The target was a metallo-beta-lactamase domain-containing protein from a fungus of the class Sordariomycetes.

Target sequence: MSFTPEPYDPVTAATWLVCVTCGTQFPTDDRSKVKTCHICDDPRQFVPASGQSFSTLEELGKTHRNEFTPCPADSRLTFISSTPKLAIGQRAILIQTPEGNILWDCISLLDEETISRIQALGGLRAIVISHPHFYSTHVQWARAFGCPVYLSAEDARWATMASAHQIPLASTETEVVSGVKAIKLGGHFPGSMVLLFDGRLLIADTLMTTASGVGGWEVDATGTSRSKPPGLNSFSFLYSIPNFIPLNLDEMSRMWGILKKYEFRATYGGFTGMDIEDEGVKGRVLESMKIQARHMGYGESEFMQTKL

Its site consisted largely of loops. One presented Ile241, Pro242, Asn243, Phe244 and Ile245, a mostly nonpolar stretch with an amide in the middle. Nearby lay a short helical segment bearing Ala211, Ser212 and Val214, and a helix carrying Ile291, Gln292, His295 and Met296. The starting design was a 73-residue minibinder that met this surface mainly through its first and third helices.

Starting binder sequence: MADYRDRSEYDREYRRLFRASFRLQLADYYAVYYPPDEAGIRLRYVLKDVDGMSDQELFQYAYRFYEDLMSRR

Modelled complex:
């Protein structure tokens, strides 16, 4: 199955339909023209029992706002998320660099306050989106800031709109600006990406941080001292996040073959609180792949011998 | 075929892998959100329940588990 994106037309975009499940915008205000959200009508996603429903930016702006939260570990990073939770509930991450600001991923709500706040921080040089679940209203964002939005070429068919702002990325590695690299790992989607900035890896859903990966292993839930139990992974490698469908060994091995070339000491996931500051985090990614592989019956595979 | 949206082929290729890897998700959840003595008890009961589920029941359980996990963020 494929979807042919319609050309972007900015007339009445505030009233165009926005999928309540994933937050992607369709270029129409006519509910009868959109039977399903094709991004969500997919094994990778979950739709409520009530079925698919739609809103608009105009309506969402009445009940939601965006919050900007500085990253405690690095003031060059700012987390942007909507409150109350909107759609999937992911965050975008703003990176301020000498070469201009990069927005990693996208969220659906774009209002005057958000535009003003980002302009006060220097605007946007580019937007890079990890995969289709986080496409959101990216054409609106790109227009508002006059910048390109980089999408993986492999995933472009999931876009609902065609726009000159959209730049398909065909290469495994793309330097967006000096010091900021988009790296295509695949897995969750064929073109799923991570972004590397100064030893910090922004992972979205390409690598899914587990609760134990960010957990306070100094104490348990009662405040009693503990260490991390053996055998728990810090990251999951999933085809479908909501129903926990795993990637197989070939996919994890291929992803590691790409990722091993890079150095990082921190990971930031797609959701609030999925932050790991750990000089050993790259090794925890490999260990997590081995733990998942062993549980899936690949304990005797050559992959288990892979070294950091 | 590189797309796993064909559920019949998906079920045949990934059913066992899903069950095995999902136990990791459960172990992780209880280790983080419950005291150690309670975590072990809860995990043991849940694993017995999951092992007794049909594939369809387990798939539906995984969706509900995801909703609970996300609500803790």
């Amino acid at each position: 199955m494929s979807f042919t994106p319609e050309p972007y037309d900015p007339v009445t975009a505030a009233t165009w339909l926005v999928c309540v499940t994933c937050g992607t915008q369709f270029p129409t205000d006519d509910r009868s023209k959109v039977k399903t959200c094709h991004i969500c009508d997919d094994p990778r996603q979950f739709v409520p029992a009530s079925g698919q429903s739609f809103s608009t930016l105009e309506e969402l702006g009445k009940t939601h706002r965006n919050e900007f939260t500085p990253c405690p570990a690095d003031s060059r990073l700012t987390f942007i998320s909507s409150t109350p939770k909107l759609a999937i509930g992911q965050r975008a991450i703003l990176i301020q660099t000498p070469e201009g600001n990069i927005l990693w991923d996208c969220i659906s709500l774009l209002d005057e306050e958000t535009i003003s706040r980002i302009q006060a921080l220097g605007g946007l040089r580019a937007i890079v989106i990890s995969h289709p679940h986080f496409y959101s209203t990216h054409v609106q964002w790109a227009r508002a800031f006059g910048c390109p939005v980089y999408l993986s070429a492999e995933d472009a068919r999931w876009a609902t709109m065609a726009s000159a702002h959209q730049i398909p990325l065909a290469s495994t590695e793309t330097e967006v600006v000096s010091g900021v690299k988009a790296i295509k790992l695949g897995g969750h989607f064929p073109g799923s990406m991570v972004l590397l900035f100064d030893g910090r890896l922004l992972i979205a859903d390409t690598l899914m941080t587990t609760a134990s990966g960010v957990g306070g292993w100094e104490v348990d839930a009662t405040g009693t001292s503990r260490s991390k139990p053996p055998g728990l992974n810090s990251f999951s490698f999933l085809y479908s996040i909501p129903n926990f469908i795993p990637l197989n060994l070939d996919e994890m091995s291929r992803m590691w073959g790409i990722l091993k070339k890079y150095e990082f000491r921190a990971t930031y996931g797609g959701f609030t609180g999925m932050d790991i500051e750990d000089e050993g985090v790259k090794g925890r990614v490999l260990e997590s792949m081995k733990i998942q592989a062993r549980h899936m019956g690949y304990g005797e595979s050559e992959f288990m011998q892979t070294k950091l | 075929m590189a797309d796993y949206r064909d559920r019949s082929e998906y079920d045949r290729e990934y059913r066992r892998l899903f069950r095995a890897s999902f136990r990791l998700q459960l172990a992780d959840y209880y280790a983080v959100y419950y005291p150690p003595d309670e975590a072990g008890i809860r995990l043991r009961y849940v694993l017995k329940d999951v092992d007794g589920m049909s594939d369809q029941e387990l798939f539906q359980y995984a969706y509900r588990f995801y909703e609970d996990l996300m609500s803790r963020r």

All structures and outcomes described here came from a structural model, and although plausible, they remain untested predictions. Each trial was made on, and compared with, the best design so far, called the template.

## Trial 1: Y63M

The binder's Tyr63, in helix 3, lay against the target's Phe46, Pro242 and Asn243 and formed a hydrogen bond with Asn243. Replacing it with methionine was predicted to be neutral, and the template stayed. Met63 reached the same neighbors without the hydrogen bond, suggesting that a flexible nonpolar chain could do much of the ring's work.

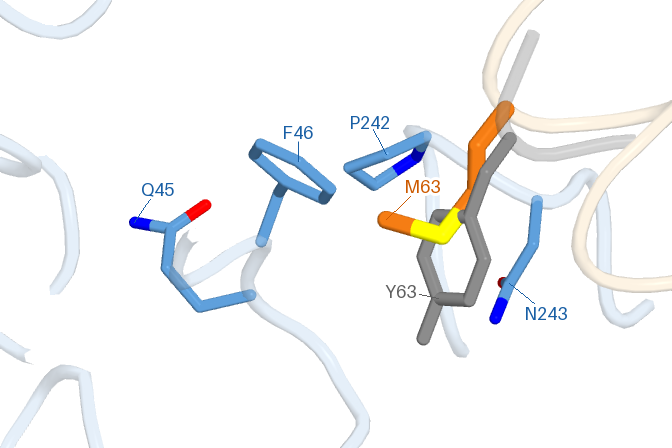
Y63M is shown beside target Phe46, Pro242 and Asn243, with the old side chain gray, the new one orange and the target's residues blue. Each close-up shows one of several predicted models, with close polar atoms joined by dashes; some don't hold up in repeat predictions, and the text doesn't count them.

## Trial 2: L17M + Y33H

Both edits fell in binder helix 1, where Leu17 touched the target's Met296 and Tyr298, and Tyr33 rested on its Ala211. The variant scored far below the template. It could not be placed reliably on the target, so there were no contacts to explain the loss or assign it to either edit.

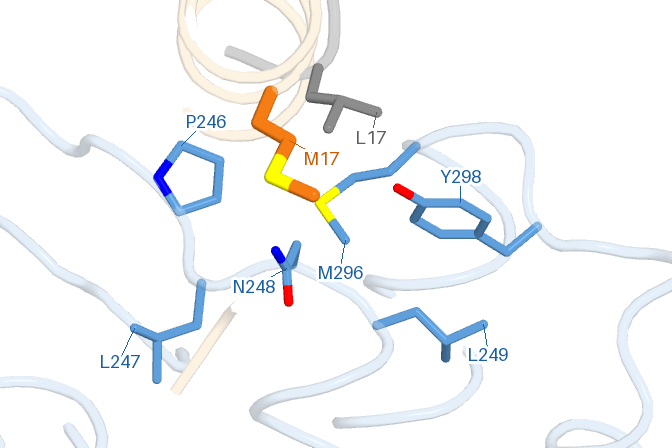
L17M is shown near target Met296 and Tyr298, with the variant overlaid on the earlier design's pose.

## Trial 3: Y66L

Tyr66, in binder helix 3, spanned the target's Ile241, Pro242 and Phe244. With leucine in its place, computed binding went down. Leu66 kept Pro242 and Phe244 but no longer reached Ile241, and the binder's Leu69 lost touch with Phe244. A broad aromatic ring probably covered this nonpolar loop better than a shorter, branched chain.

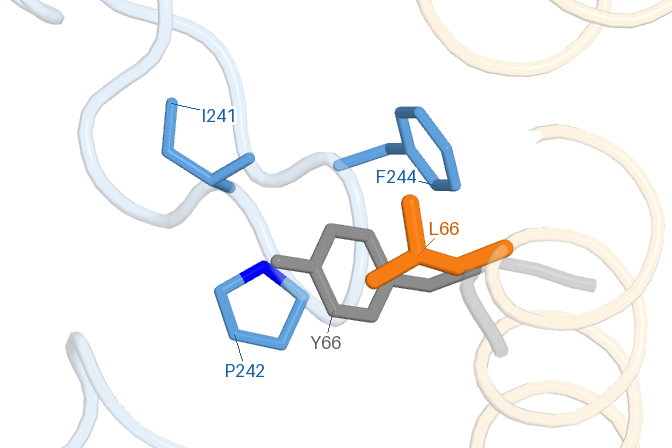
Y66L is shown with target Ile241, Pro242 and Phe244.

## Trial 4: V32K

The edit put lysine in place of the binder's Val32, which sat against the target's Ala211 and Ser212. Predicted affinity fell sharply, and the model found no dependable arrangement for the complex. A long, charged side chain was presumably hard to accommodate where a compact nonpolar one had been, since burying a charge requires stripping away its water.

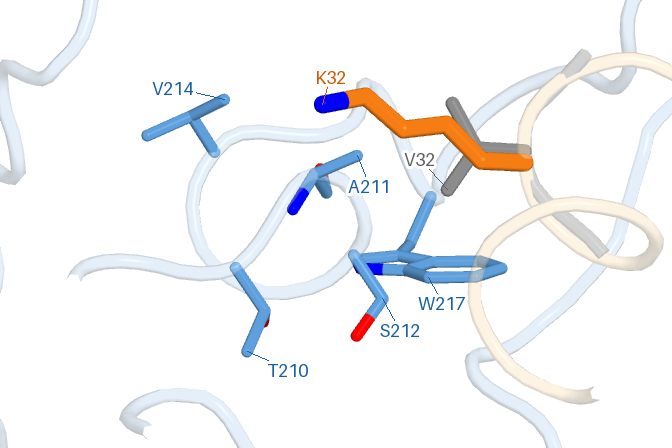
V32K is shown near target Ala211, Ser212 and Trp217, with the variant superimposed on the earlier design's pose.

## Trial 5: Y33W + Y66L

Tryptophan replaced the binder's Tyr33, next to target Ala211, while leucine again replaced Tyr66 over the loop from Ile241 to Phe244. The modelled interaction became much weaker. Trp33 only grazed Ala211, and Leu66 again fell short of Ile241. Because Y66L alone had cost less, the tryptophan appeared to add a penalty of its own, perhaps because its larger ring could not settle where tyrosine had.

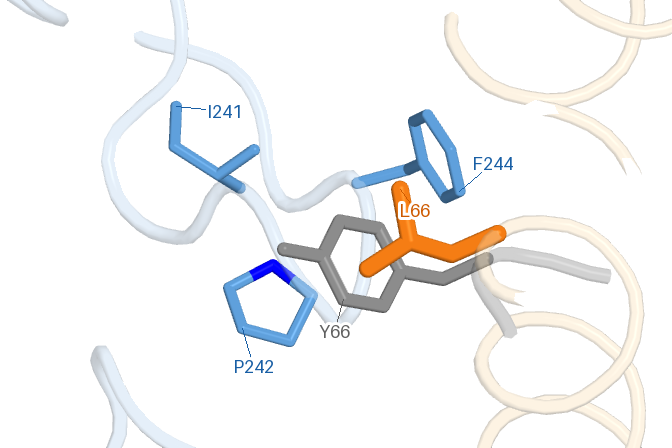
Y66L, from the double variant, is shown beside target Ile241, Pro242 and Phe244.

## Trial 6: Y33V + P35M

These edits changed the binder's Tyr33, on target Ala211, and Pro35, which touched target Thr222 from the loop after helix 1. Together they were predicted to be strongly deleterious. Val33 made no consistent contact with the target, and Met35 lay against Asp220 instead of Thr222. Losing the tyrosine's reach or the proline's rigidity could each have contributed.

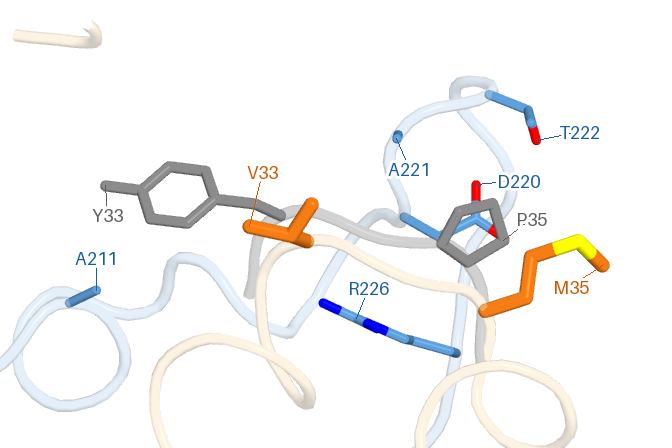
Y33V + P35M is shown with target Ala211, Asp220 and Thr222.

## Trial 7: Y14Q + Q25N

In binder helix 1, Tyr14 just brushed the target's Asn248, while Gln25 hydrogen-bonded to Ser236 and leaned on Phe244. After the change to glutamine and asparagine, respectively, computed binding dropped steeply, and no trustworthy placement emerged. Asparagine keeps the amide but is one carbon shorter, so it may have failed to reach Ser236. An effect of losing Tyr14 could not be excluded.

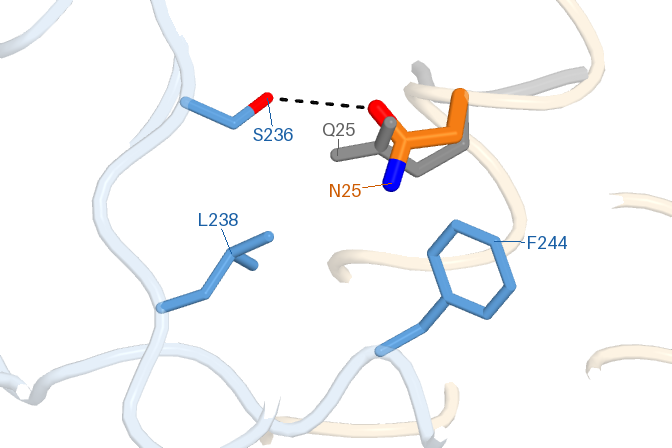
Q25N is shown near target Ser236, Leu238 and Phe244.

## Trial 8: A20V + A27L

Two alanines in binder helix 1 were enlarged: Ala20, in faint contact with the target's His295 and Met296, and Ala27, in faint contact with Leu232. The variant scored level with the template and was not kept. Val20 sat more firmly against His295 and Met296, whereas Leu27 only skimmed Leu232 and His295. There seemed to be room for extra nonpolar bulk, but little reward for it.

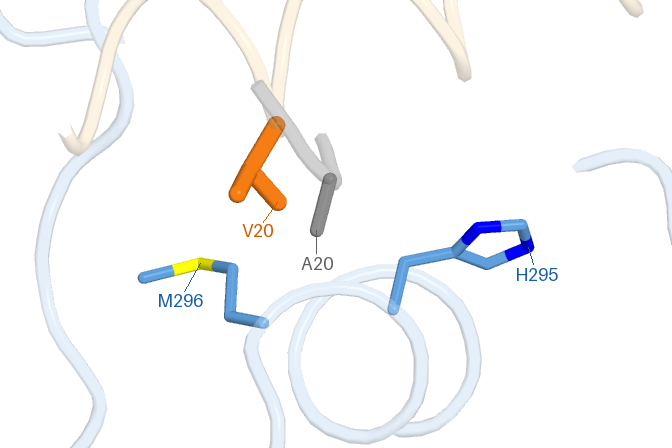
A20V is shown beside target His295 and Met296.

## Trial 9: R5S + A31V

Arg5, in the binder's opening loop, touched target Pro43, and the binder's Ala31 formed a hydrogen bond to target Arg226 through its backbone. Exchanging them for serine and valine left predicted affinity essentially unchanged, and the template was retained. Ser5 had no lasting contact, but the binder's Arg7 took up Pro43. Val31 kept the backbone bond and added contact with the target's Pro229 and Leu232. The edits may have been individually unimportant or may have offset each other.

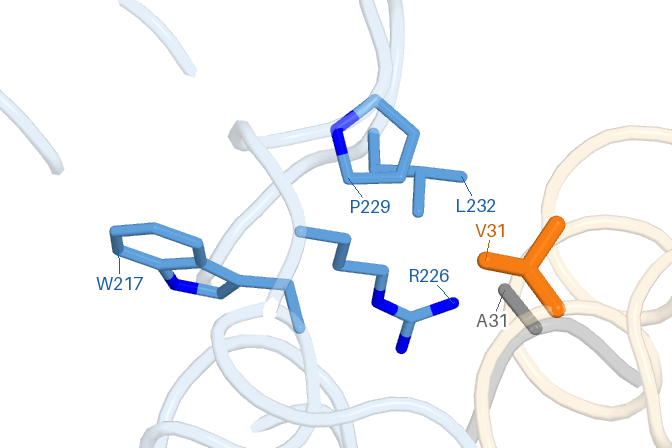
A31V is shown with target Arg226, Pro229 and Leu232.

## Trial 10: A31F + Y33I

Phenylalanine replaced the binder's Ala31, the backbone partner of target Arg226, and isoleucine replaced Tyr33, the neighbor of target Ala211. This pair scored well below the template. Phe31 made the same contacts as the tolerated Val31, while Ile33 left Ala211 and only brushed Ala221. Suspicion therefore fell on position 33, since every variant lacking its tyrosine had fared badly, although crowding by Phe31 remained possible.

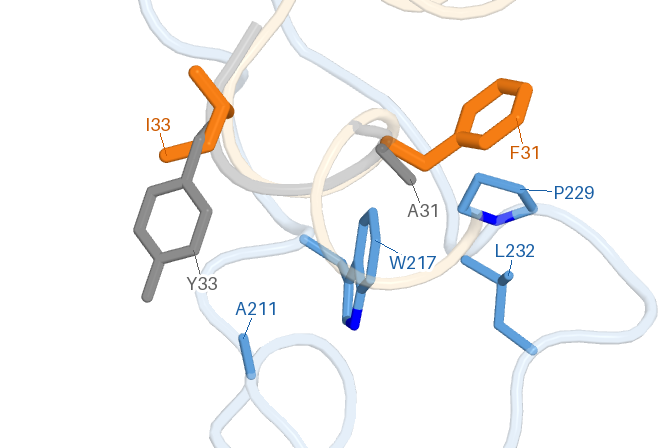
A31F + Y33I is shown with target Ala211, Pro229 and Leu232.

## Trial 11: Y10W + Q25Y

The binder's Tyr10, at the fringe of target Ile245, became tryptophan, and Gln25, bonded to target Ser236 beside Phe244, became tyrosine. The modelled interaction got weaker. Trp10 made fuller contact with Ile245, and Tyr25 lay against Ser236, Leu238 and Phe244, but the hydrogen bond was gone. The binder's Phe59 and Ala62 also parted from target Asn243. Added ring surface apparently did not repay these losses, though neither edit was tested alone.

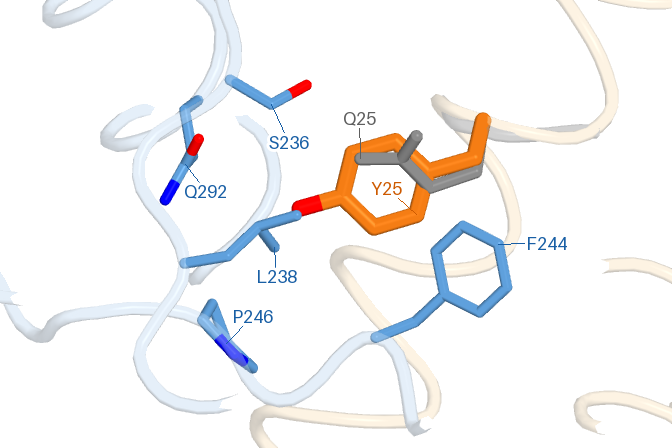
Q25Y is shown near target Ser236, Leu238 and Phe244.

## Trial 12: L24A

Leu24, in binder helix 1, nestled among the target's Asn233, Ile291, Gln292 and His295. When it was trimmed to alanine, predicted affinity fell a long way, and the binder's position on the target became uncertain. The leucine had probably served as an anchor, filling a recess that a methyl group would leave mostly empty.

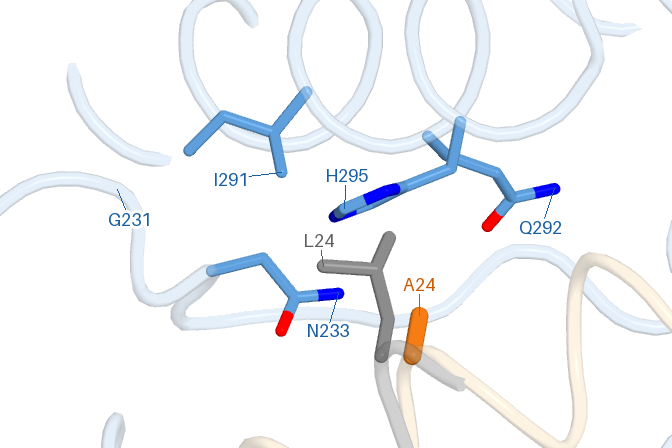
L24A is shown among target Asn233, Ile291, Gln292 and His295.

## Trial 13: V32Y

The binder's Val32, against target Ala211 and Ser212, was changed to tyrosine. The edit was predicted to be deleterious, though less so than lysine. Tyr32 kept Ala211 and made a backbone hydrogen bond to Arg226, but lost Ser212. Taken together, the two replacements suggested that this spot suited a small nonpolar side chain.

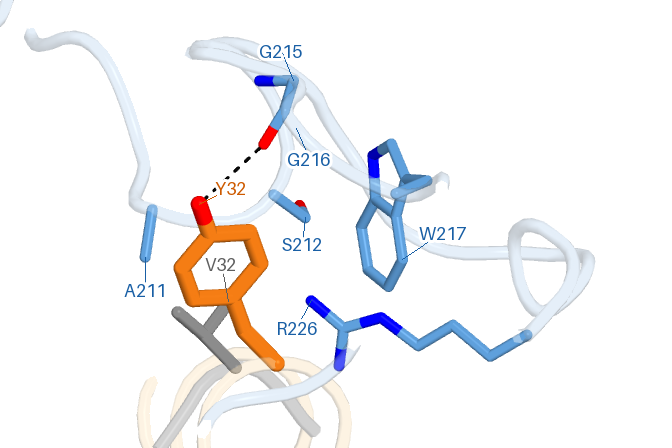
V32Y is shown with target Ala211, Ser212 and Arg226.

## Trial 14: R73F

Arg73, the binder's last residue, lay against the target's Phe271. With phenylalanine there, computed binding went up, and the variant became the template. Phe73 settled against Ala211, Val214 and Met274, and the binder's Met70 gained contact with target Met208. These nonpolar side chains probably offered a better home to an aromatic ring than to a charged guanidinium group.

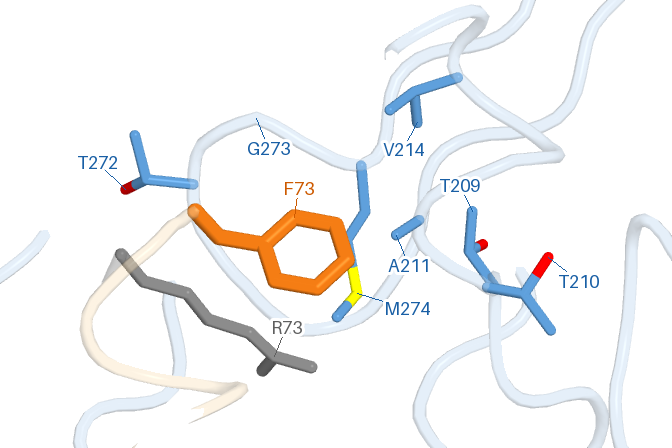
R73F is shown beside target Ala211, Val214 and Met274.

## Trial 15: F18H + A27E

In binder helix 1, Phe18 rested on target Phe244, and Ala27 lay at the edge of target Leu232. The variant with histidine and glutamate at these positions scored above the template and replaced it, carrying R73F along. His18 hydrogen-bonded to the backbone of the target's Asn243 and touched Ile245, while Glu27 hydrogen-bonded to His295. Both edits supplied a partner for a polar group on the target, which plausibly explained the gain, but their shares could not be separated.

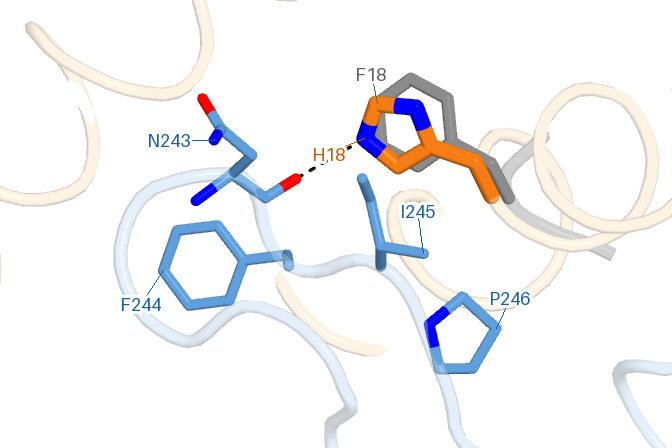
F18H is shown with target Asn243, Phe244 and Ile245.

## Trial 16: H18F + F73V

The binder's His18, bonded to the backbone of target Asn243, reverted to phenylalanine. Phe73, now against target Thr210, Ala211, Val214 and Met274, became valine. Predicted affinity fell, and the template stayed. Phe18 returned to Phe244 without the hydrogen bond, and Val73 reached only Met274. Either loss could have mattered, and the second suggested that nonpolar character at position 73 was of limited use without sufficient size.

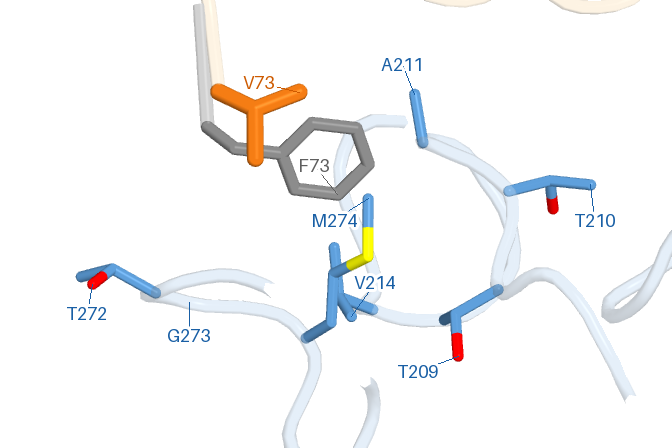
F73V is shown near target Thr210, Ala211, Val214 and Met274.

## Trial 17: L17H

The binder's Leu17, which in this template touched target Met296, was replaced by histidine. The modelled interaction was about as strong as before, and the edit was not adopted. His17 kept Met296 and added a hydrogen bond to Tyr298, while the binder's Met1 lost contact with target Glu251. The new bond may merely have replaced bonds to water. This tolerance also hinted that Y33H had been the more damaging edit in trial 2.

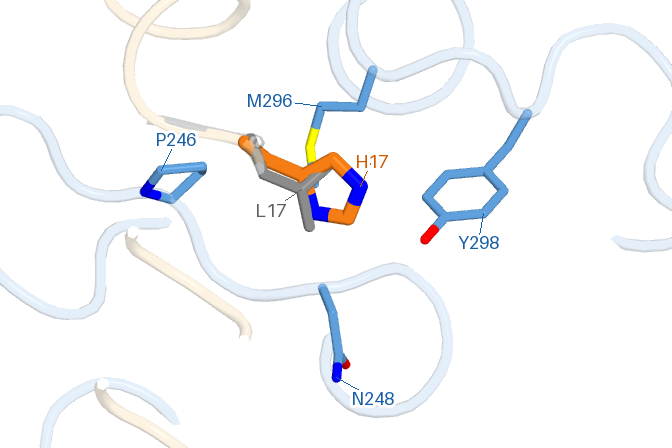
L17H is shown beside target Met296 and Tyr298.

## The final design and its target

The best design overall came from trial 15 and carried F18H + A27E + R73F. It scored above the starting design, and its interface was predicted with confidence.

Final binder sequence: MADYRDRSEYDREYRRLHRASFRLQLEDYYAVYYPPDEAGIRLRYVLKDVDGMSDQELFQYAYRFYEDLMSRF

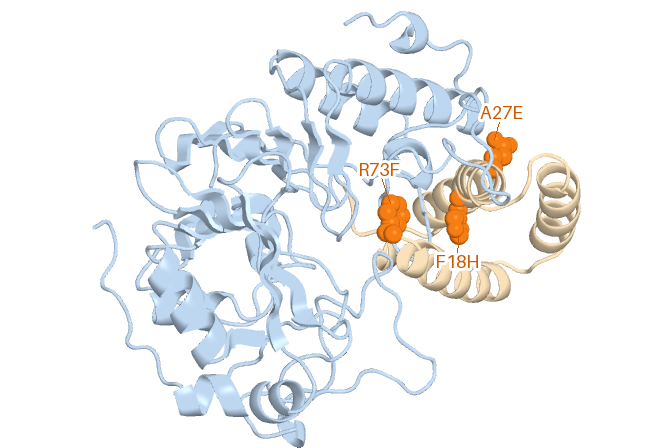
The whole final complex is shown with the target pale blue, the binder pale orange and the side chains changed by F18H + A27E + R73F as orange spheres.

The predictions favored nonpolar side chains sized to their sites. The clearest cases were the binder's Leu24 in the recess beside target Ile291 and His295, a compact Val32 against Ala211 and Ser212, and the ring of Tyr66 across Ile241, Pro242 and Phe244. They also favored Phe73 against Ala211, Val214 and Met274. Tyr33 appeared important, although it was never changed alone.

Among polar groups, the predictions favored binder His18 at the backbone of target Asn243, Glu27 at His295 and Gln25 at Ser236, all on evidence from paired edits. The binder's Asp28 bonded to target Ser212 but was not tested. Binder positions 5, 17, 20, 31 and 63 accepted some change without a predicted gain, so an extra contact was no assurance of improvement. What the predictions advised against was shrinking Leu24 or Tyr66, putting charge or bulk at position 32, and giving up Tyr33 or Gln25.